# Side-chain changes in a minibinder for a sigma-70 region 2 domain protein

The target is an RNA polymerase sigma-70 region 2 domain-containing protein from *Segetibacter aerophilus*, possibly just one domain of it. Its site is mostly helical, with some loop residues, and faces helices 1 and 4 of an 84-residue binder.

Target sequence: MTKSKIMRSSVEEDLLKVLLNNPSDGITELYDVYASVIYGSILKTVNDTDKASDILLEVFKEFIARVKAAQIGEETIFFCLYKIAQRIK

Starting binder: MSRKELLDEAEDILADFYDQSPNPSPETEKRLIKLLEEIIKTSDNDELKRAARQALSALEKNDKEAILEELSEVMEKVIIAANQ

Co-folded model of the target and the binder:
């Protein structure tokens, strides 16, 4: 496993703290920041807006579960979400 | 280039690059290099420019694992910038 990136930015760490301390606000911010980018990636492969929306929801549910379980690594939030999407597609 | 335009272009190119990894097409690599060079030339965000230079360095070295990690940093900084 490669170690070229060590730490998330303070913006990312703050979002993760909000997610844990105020889930409703954290989930809203997570969606506002990342949903369009991840949805676009899913849609390129799936080419079905309803399926892409369902997969997007599943990606975010899995990410949130990993954050709550302290099972996310040192990767950026984008890359974490992207890898989950790749696994589900 | 505006922050929104940069996000739209990066989203398209990076999605293709990540989907084709570890063996992205030469055309996708060309588009990525052009994007990274545009960021370096036009962005006023020093952290984003540094991440773009590091990603170009990883591409030149053909370090496939480092490329993905450096690009995730570029993408993250573009996402954050577009949401300010």
């Amino acid at each position: 496993m490669t170690k070229s990136k060590i730490m998330r930015s303070s913006v990312e760490e703050d979002l993760l703290k909000v997610l844990l301390n105020n889930p409703s606000d954290g989930i809203t911010e997570l969606y506002d920041v990342y949903a369009s980018v991840i949805y676009g990636s899913i849609l390129k492969t799936v080419n079905d807006t309803d399926k892409a929306s369902d997969i997007l929801l599943e990606v975010f549910k899995e990410f949130i579960a990993r954050v709550k379980a302290a099972q996310i690594g040192e990767e950026t939030i984008f890359f974490c979400l992207y890898k989950i999407a790749q696994r589900i597609k | 280039m505006s922050r929104k335009e940069l996000l739209d272009e990066a989203e398209d190119i990076l999605a293709d690059f990540y989907d084709q990894s570890p063996n992205p097409s030469p055309e996708t690599e060309k588009r990525l290099i052009k994007l990274l060079e545009e960021i370096i030339k036009t962005s006023d965000n020093d952290e984003l420019k540094r991440a773009a230079r590091q990603a170009l360095s990883a591409l030149e070295k053909n370090d496939k694992e480092a490329i993905l990690e450096e690009l995730s940093e570029v993408m993250e900084k573009v996402i954050i910038a577009a949401n300010q």

Every structure and binding verdict here comes from prediction, not measurement. Each variant is built on and compared with the reference, the best design so far. Changes always name binder residues.

## A15V/Y18D

For A15V/Y18D, the predicted binding verdict is favorable. On helix 1, tyrosine 18 rests against target Y82; aspartate keeps that contact and adds a hydrogen bond, plausibly the source of the gain. Valine 15 reaches a little farther than alanine, brushing target K44 and T45. Neither change is tested alone, and both enter the reference.

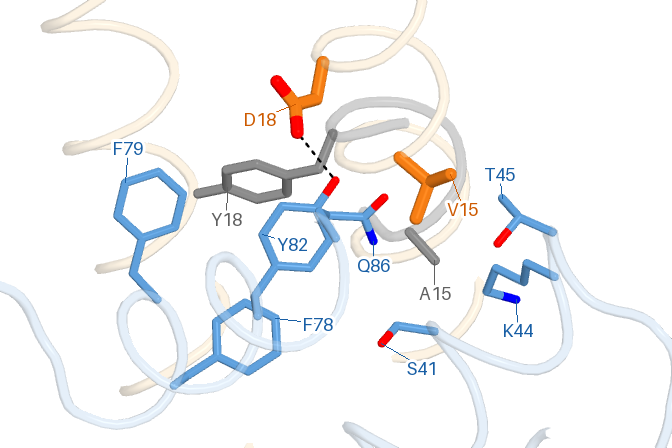
Y18D and A15V near target K44, T45 and Y82, with old side chains gray, new ones orange and target residues blue. The close-ups each come from a single predicted structure, whose polar contacts are dashed; the description keeps to bonds found in a majority of the models.

## E11Q/L68G/E70Y/E76I

E11Q/L68G/E70Y/E76I is predicted to roughly preserve affinity. On helix 4, isoleucine 76 gives up glutamate's hydrogen bonds to target Y34 and the F78 backbone, but also removes a negative charge beside target E12. Glycine 68 leaves target F79, while glutamine 11 meets F78. The binder sits differently, which obscures individual effects, and the reference stands.

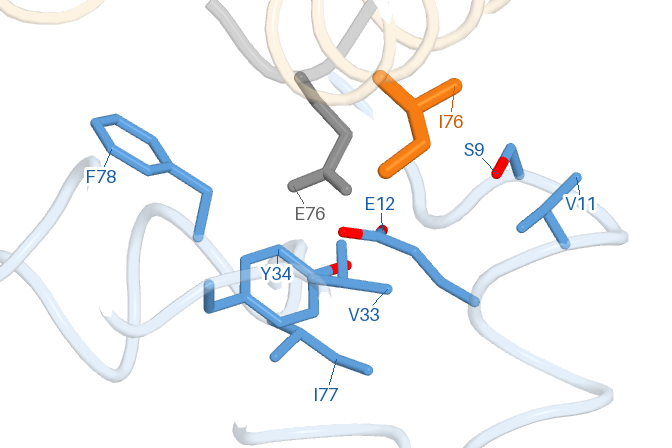
E76I among target V11, E12, Y34 and F78.

## D18F/S72Y

Modelling predicts that D18F/S72Y greatly weakens binding. No reliable binding arrangement emerges, so any explanation is tentative. Phenylalanine cannot reproduce aspartate's hydrogen bond to target Y82, and tyrosine may be too bulky where serine 72 lies against target F78 and F79.

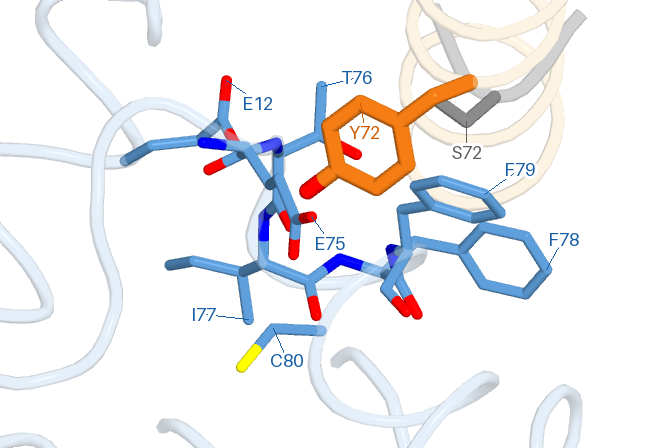
S72Y, laid onto the reference's pose, near target T76, F78 and F79.

## D18R/E73H

D18R/E73H is predicted to be strongly unfavorable for binding. Again the binder cannot be placed with confidence. Arginine reverses the charge and lengthens the side chain facing target Y82, while histidine replaces a glutamate resting on target I6. Either could be responsible.

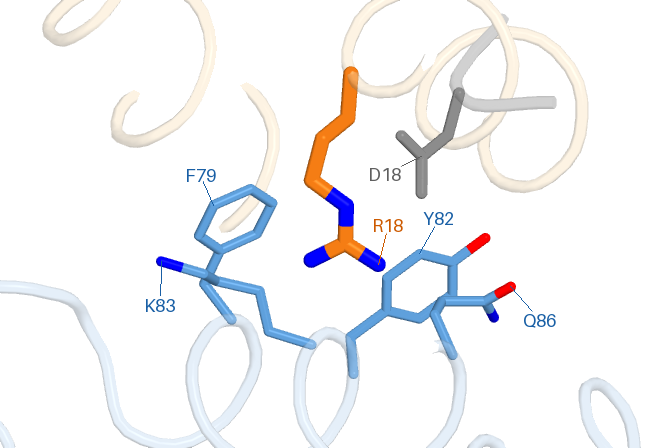
D18R near target F79, Y82, K83 and Q86.

## L14F/E73V

With L14F/E73V, predicted binding is greatly improved. Leucine 14 contacts target F78 and Y82, and phenylalanine extends this to F79, probably because its broad ring fits the aromatic patch more fully. Position 73 trades glutamate against target I6 for valine against M7, a better hydrophobic match. Binder E76 also gains a hydrogen bond to the target I77 backbone. The pair is carried forward.

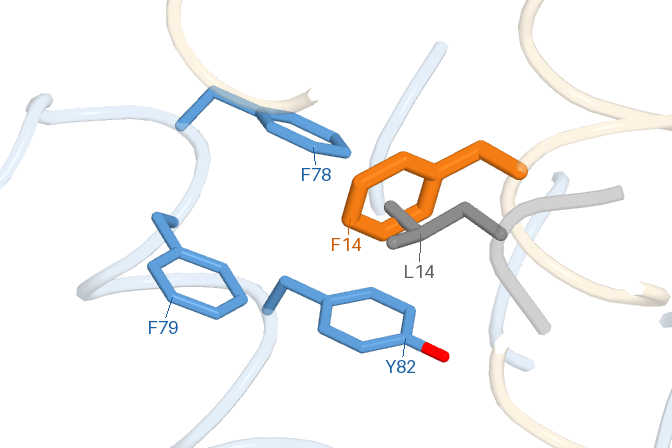
L14F against target F78, F79 and Y82.

## L7Q/N83H

Carrying L7Q/N83H, the modelled complex appears about as stable as the reference. Glutamine 7 only grazes target V37, which leucine covers. Histidine 83 loses asparagine's hydrogen bond to the target V33 backbone but spreads onto D32. The effects may be small or may cancel, and neither change is adopted here.

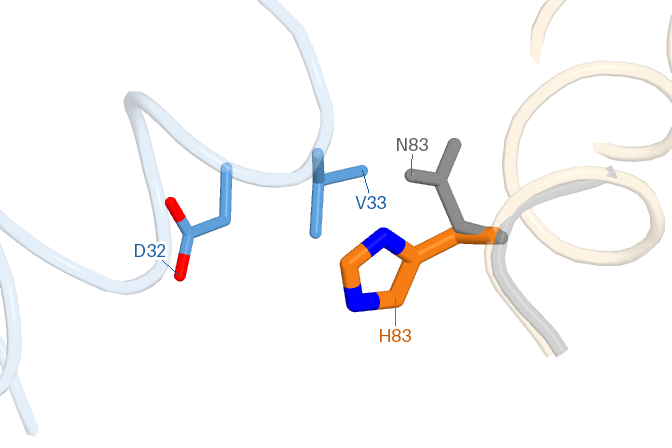
N83H beside target D32 and V33.

## D12Q/L68W/E70I/S72G

For D12Q/L68W/E70I/S72G, the computed verdict is strongly unfavorable. Neutral glutamine 12 forfeits the salt bridge to target K44. Glycine 72 loses serine's hydrogen bond to target T76 and most of its contact with F79, and may also loosen the helix. Tryptophan 68 gains contact with target F79 and Y82, apparently too little to compensate.

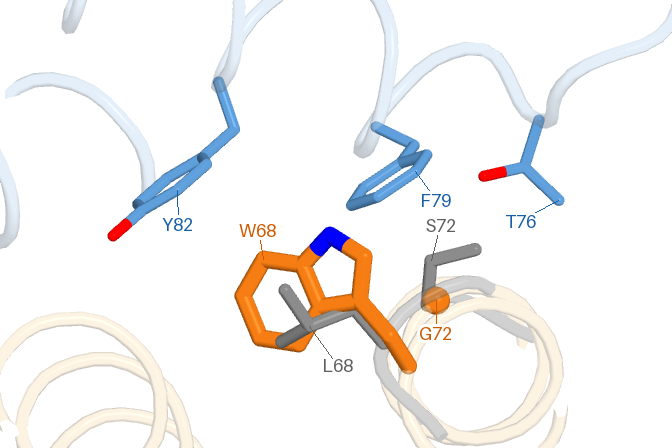
S72G and L68W near target T76, F79 and Y82.

## V15A/D18E

V15A/D18E is predicted to reduce affinity sharply. Alanine 15 withdraws from target S41 and K44, where valine now sits. Glutamate 18 retains the negative charge but lies against target F79, without the hydrogen bond to Y82. This suggests that reach matters at position 18, although the shrinkage at 15 may share the cost.

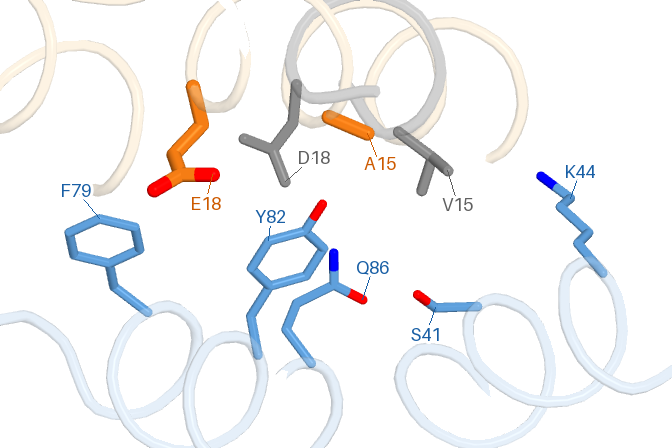
D18E and V15A near target S41, K44, F79 and Y82.

## E11L/M75V/I80L/N83H

The calculations predict that E11L/M75V/I80L/N83H strengthens binding. Glutamate 11 lies against target V37 and hydrogen-bonds to the S41 backbone; leucine instead spans V37 and F78, a nonpolar surface that plausibly suits it better. Valine 75 and leucine 80 retain their predecessors' contacts with target F78 and V11, respectively, and histidine 83 again meets D32 and V33. All four enter the reference, with the credit undivided.

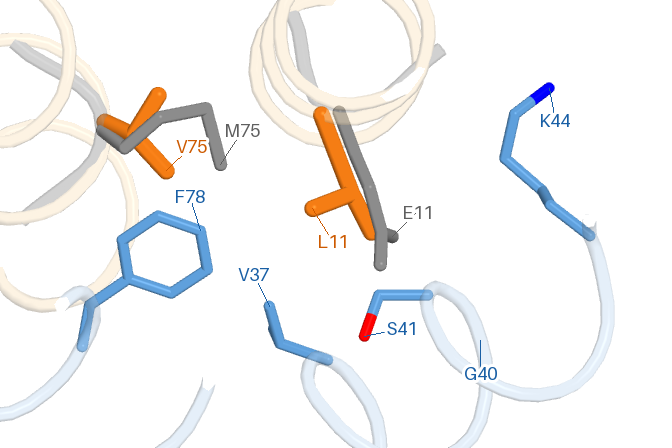
E11L and M75V near target V37, S41 and F78.

## L7K/E65K/E70A/L80V

L7K/E65K/E70A/L80V is unfavorable for predicted binding. Alanine 70 removes the salt bridge that glutamate now makes with target K5, and the shorter valine 80 scarcely reaches target V11. Both losses may contribute. Lysine 7 still rests on target V37, while lysine 65 has no lasting partner on the target.

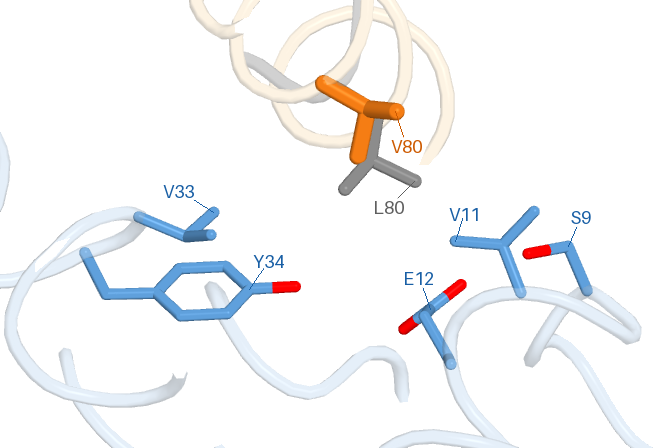
L80V near target V11, E12 and Y34.

## F14I/E76D

With F14I/E76D, binding is expected to be severely compromised. Isoleucine 14 loses the ring's contact with target F79. Aspartate 76 keeps hydrogen bonds to target Y34 and the F78 backbone but loses the one to I77. Shortening the acid thus appears to sacrifice an interaction while leaving its charge near target E12.

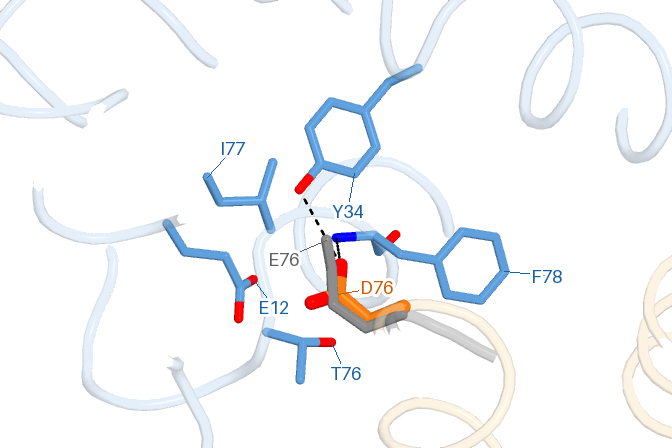
E76D among target E12, Y34, I77 and F78.

## L11F/F14H

Carrying L11F/F14H, the predicted complex appears far less stable than the reference. Phenylalanine 11 adds contacts with target S41 and Y82, and histidine 14 keeps phenylalanine's partners, so these contacts do not explain the decline. Crowding, or a polar ring in a hydrophobic patch, may matter. Nearby, binder V15 loses contact with target K44, and D18 no longer nestles against Y82.

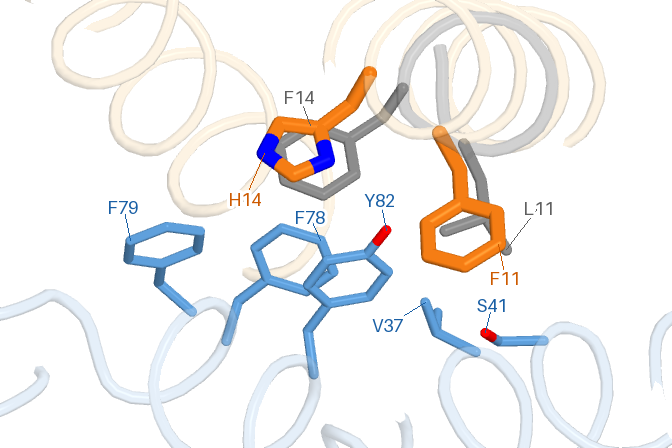
L11F and F14H near target V37, F78, F79 and Y82.

## L7S/L68A

For L7S/L68A, the modelled verdict is unfavorable. Small, polar serine 7 largely uncovers target V37, while position 68 only skims target F79 with either side chain. Lost hydrophobic cover is a plausible cause, but the earlier variant containing L7Q also withdrew from V37 without a net penalty.

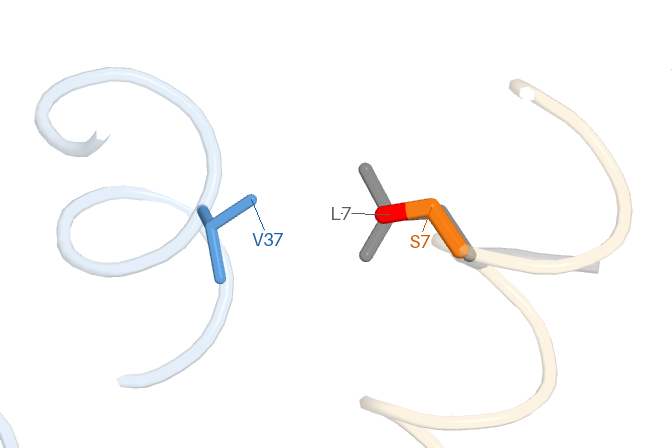
L7S beside target V37.

## F14L/L68I/E69S/V73A

F14L/L68I/E69S/V73A is predicted to lower affinity substantially. Leucine 14 releases target F79, and alanine 73 shifts from target M7 to I6, undoing the contacts gained with L14F/E73V. Isoleucine 68 and serine 69 both settle against F79, but apparently cannot substitute. The salt bridge between binder E70 and target K5 also disappears.

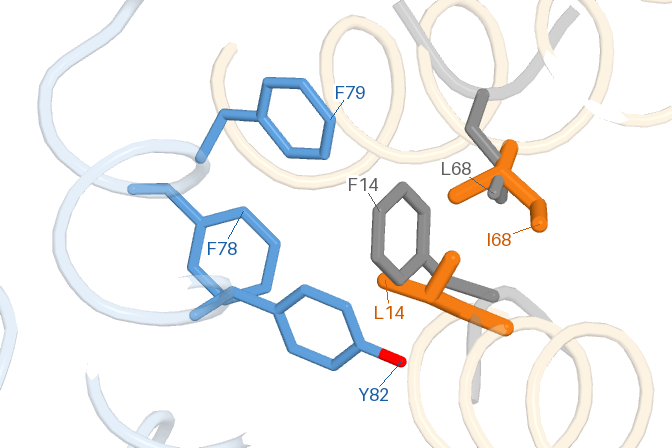
F14L and L68I near target F78, F79 and Y82.

## V15A/L80P

The model predicts that V15A/L80P weakens binding. Alanine 15 keeps contact with target K44 but leaves S41. Proline 80 abandons target V11 and, lacking a backbone NH, may distort the end of helix 4. Consistent with this, neighboring binder I79 loses contact with target F78.

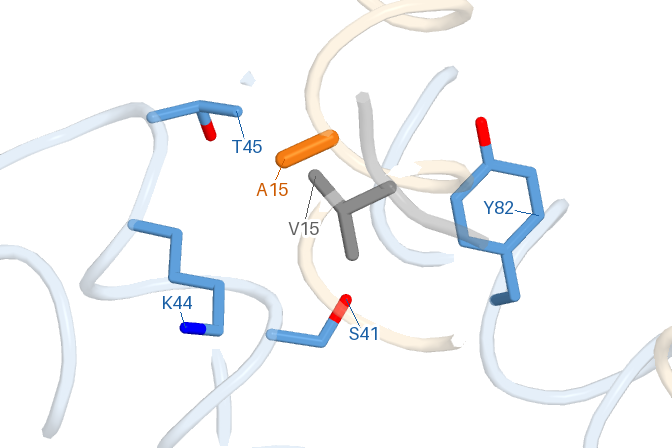
V15A near target S41, K44, T45 and Y82.

## F14Y/E69M

F14Y/E69M is computed to be unfavorable for binding. Tyrosine 14 retains target F78 and Y82 but loses F79, perhaps because accommodating its hydroxyl shifts the ring. Methionine 69 makes fuller contact than glutamate, with target M7, E75 and F79, yet the pair is not kept.

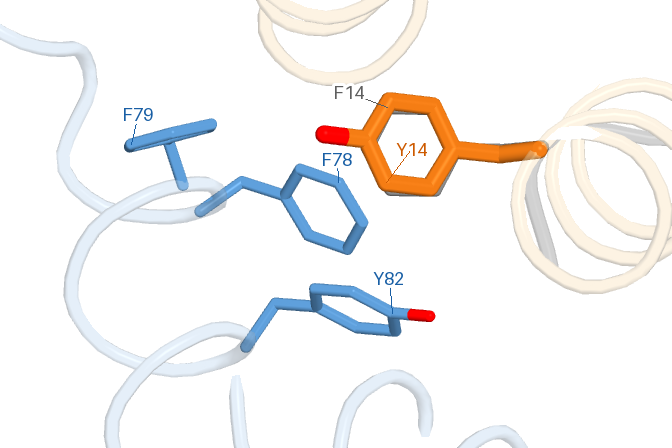
F14Y against target F78, F79 and Y82.

## The resulting design

The best design carries E11L/L14F/A15V/Y18D/E73V/M75V/I80L/N83H. Its interface is modelled with confidence, and it is predicted to bind far better than the starting binder.

Final binder: MSRKELLDEALDIFVDFDDQSPNPSPETEKRLIKLLEEIIKTSDNDELKRAARQALSALEKNDKEAILEELSVVVEKVILAAHQ

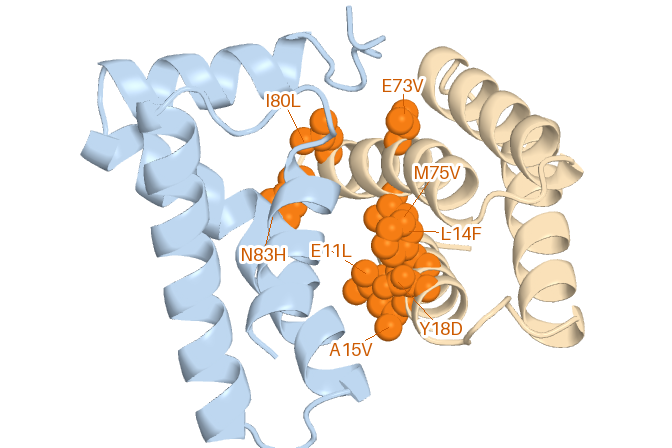
The whole final complex, with the target pale blue, the binder pale orange and side chains that differ from the start as orange spheres.

## What this target wants from a binder

Because the changes come in groups, preferences at single positions remain inferences. The predictions favor a hydrophobic core with phenylalanine at binder position 14, spanning target F78, F79 and Y82. Around it, aliphatic binder residues L7, L11, V75 and I79 cover target V37 and F78. Binder V15 meets target S41 and K44, V73 meets M7, and L80 meets V11.

The favored polar groups are closely matched to their partners. Binder D18 hydrogen-bonds to target Y82 and Q86, and the small S72 to T76. Binder E76 reaches target Y34 and the I77 and F78 backbone, despite the nearby E12. Binder D12 and D16 pair with target K44, and E70 with K5.

The predictions argue against other aromatic or aliphatic residues at 14, longer side chains at 18, glycine or a bulky ring at 72, and shortening 15, 76 or 80. They also discourage giving up the salt bridges. Extra contact from 68 or 69 never rescues a variant that gives up these central interactions.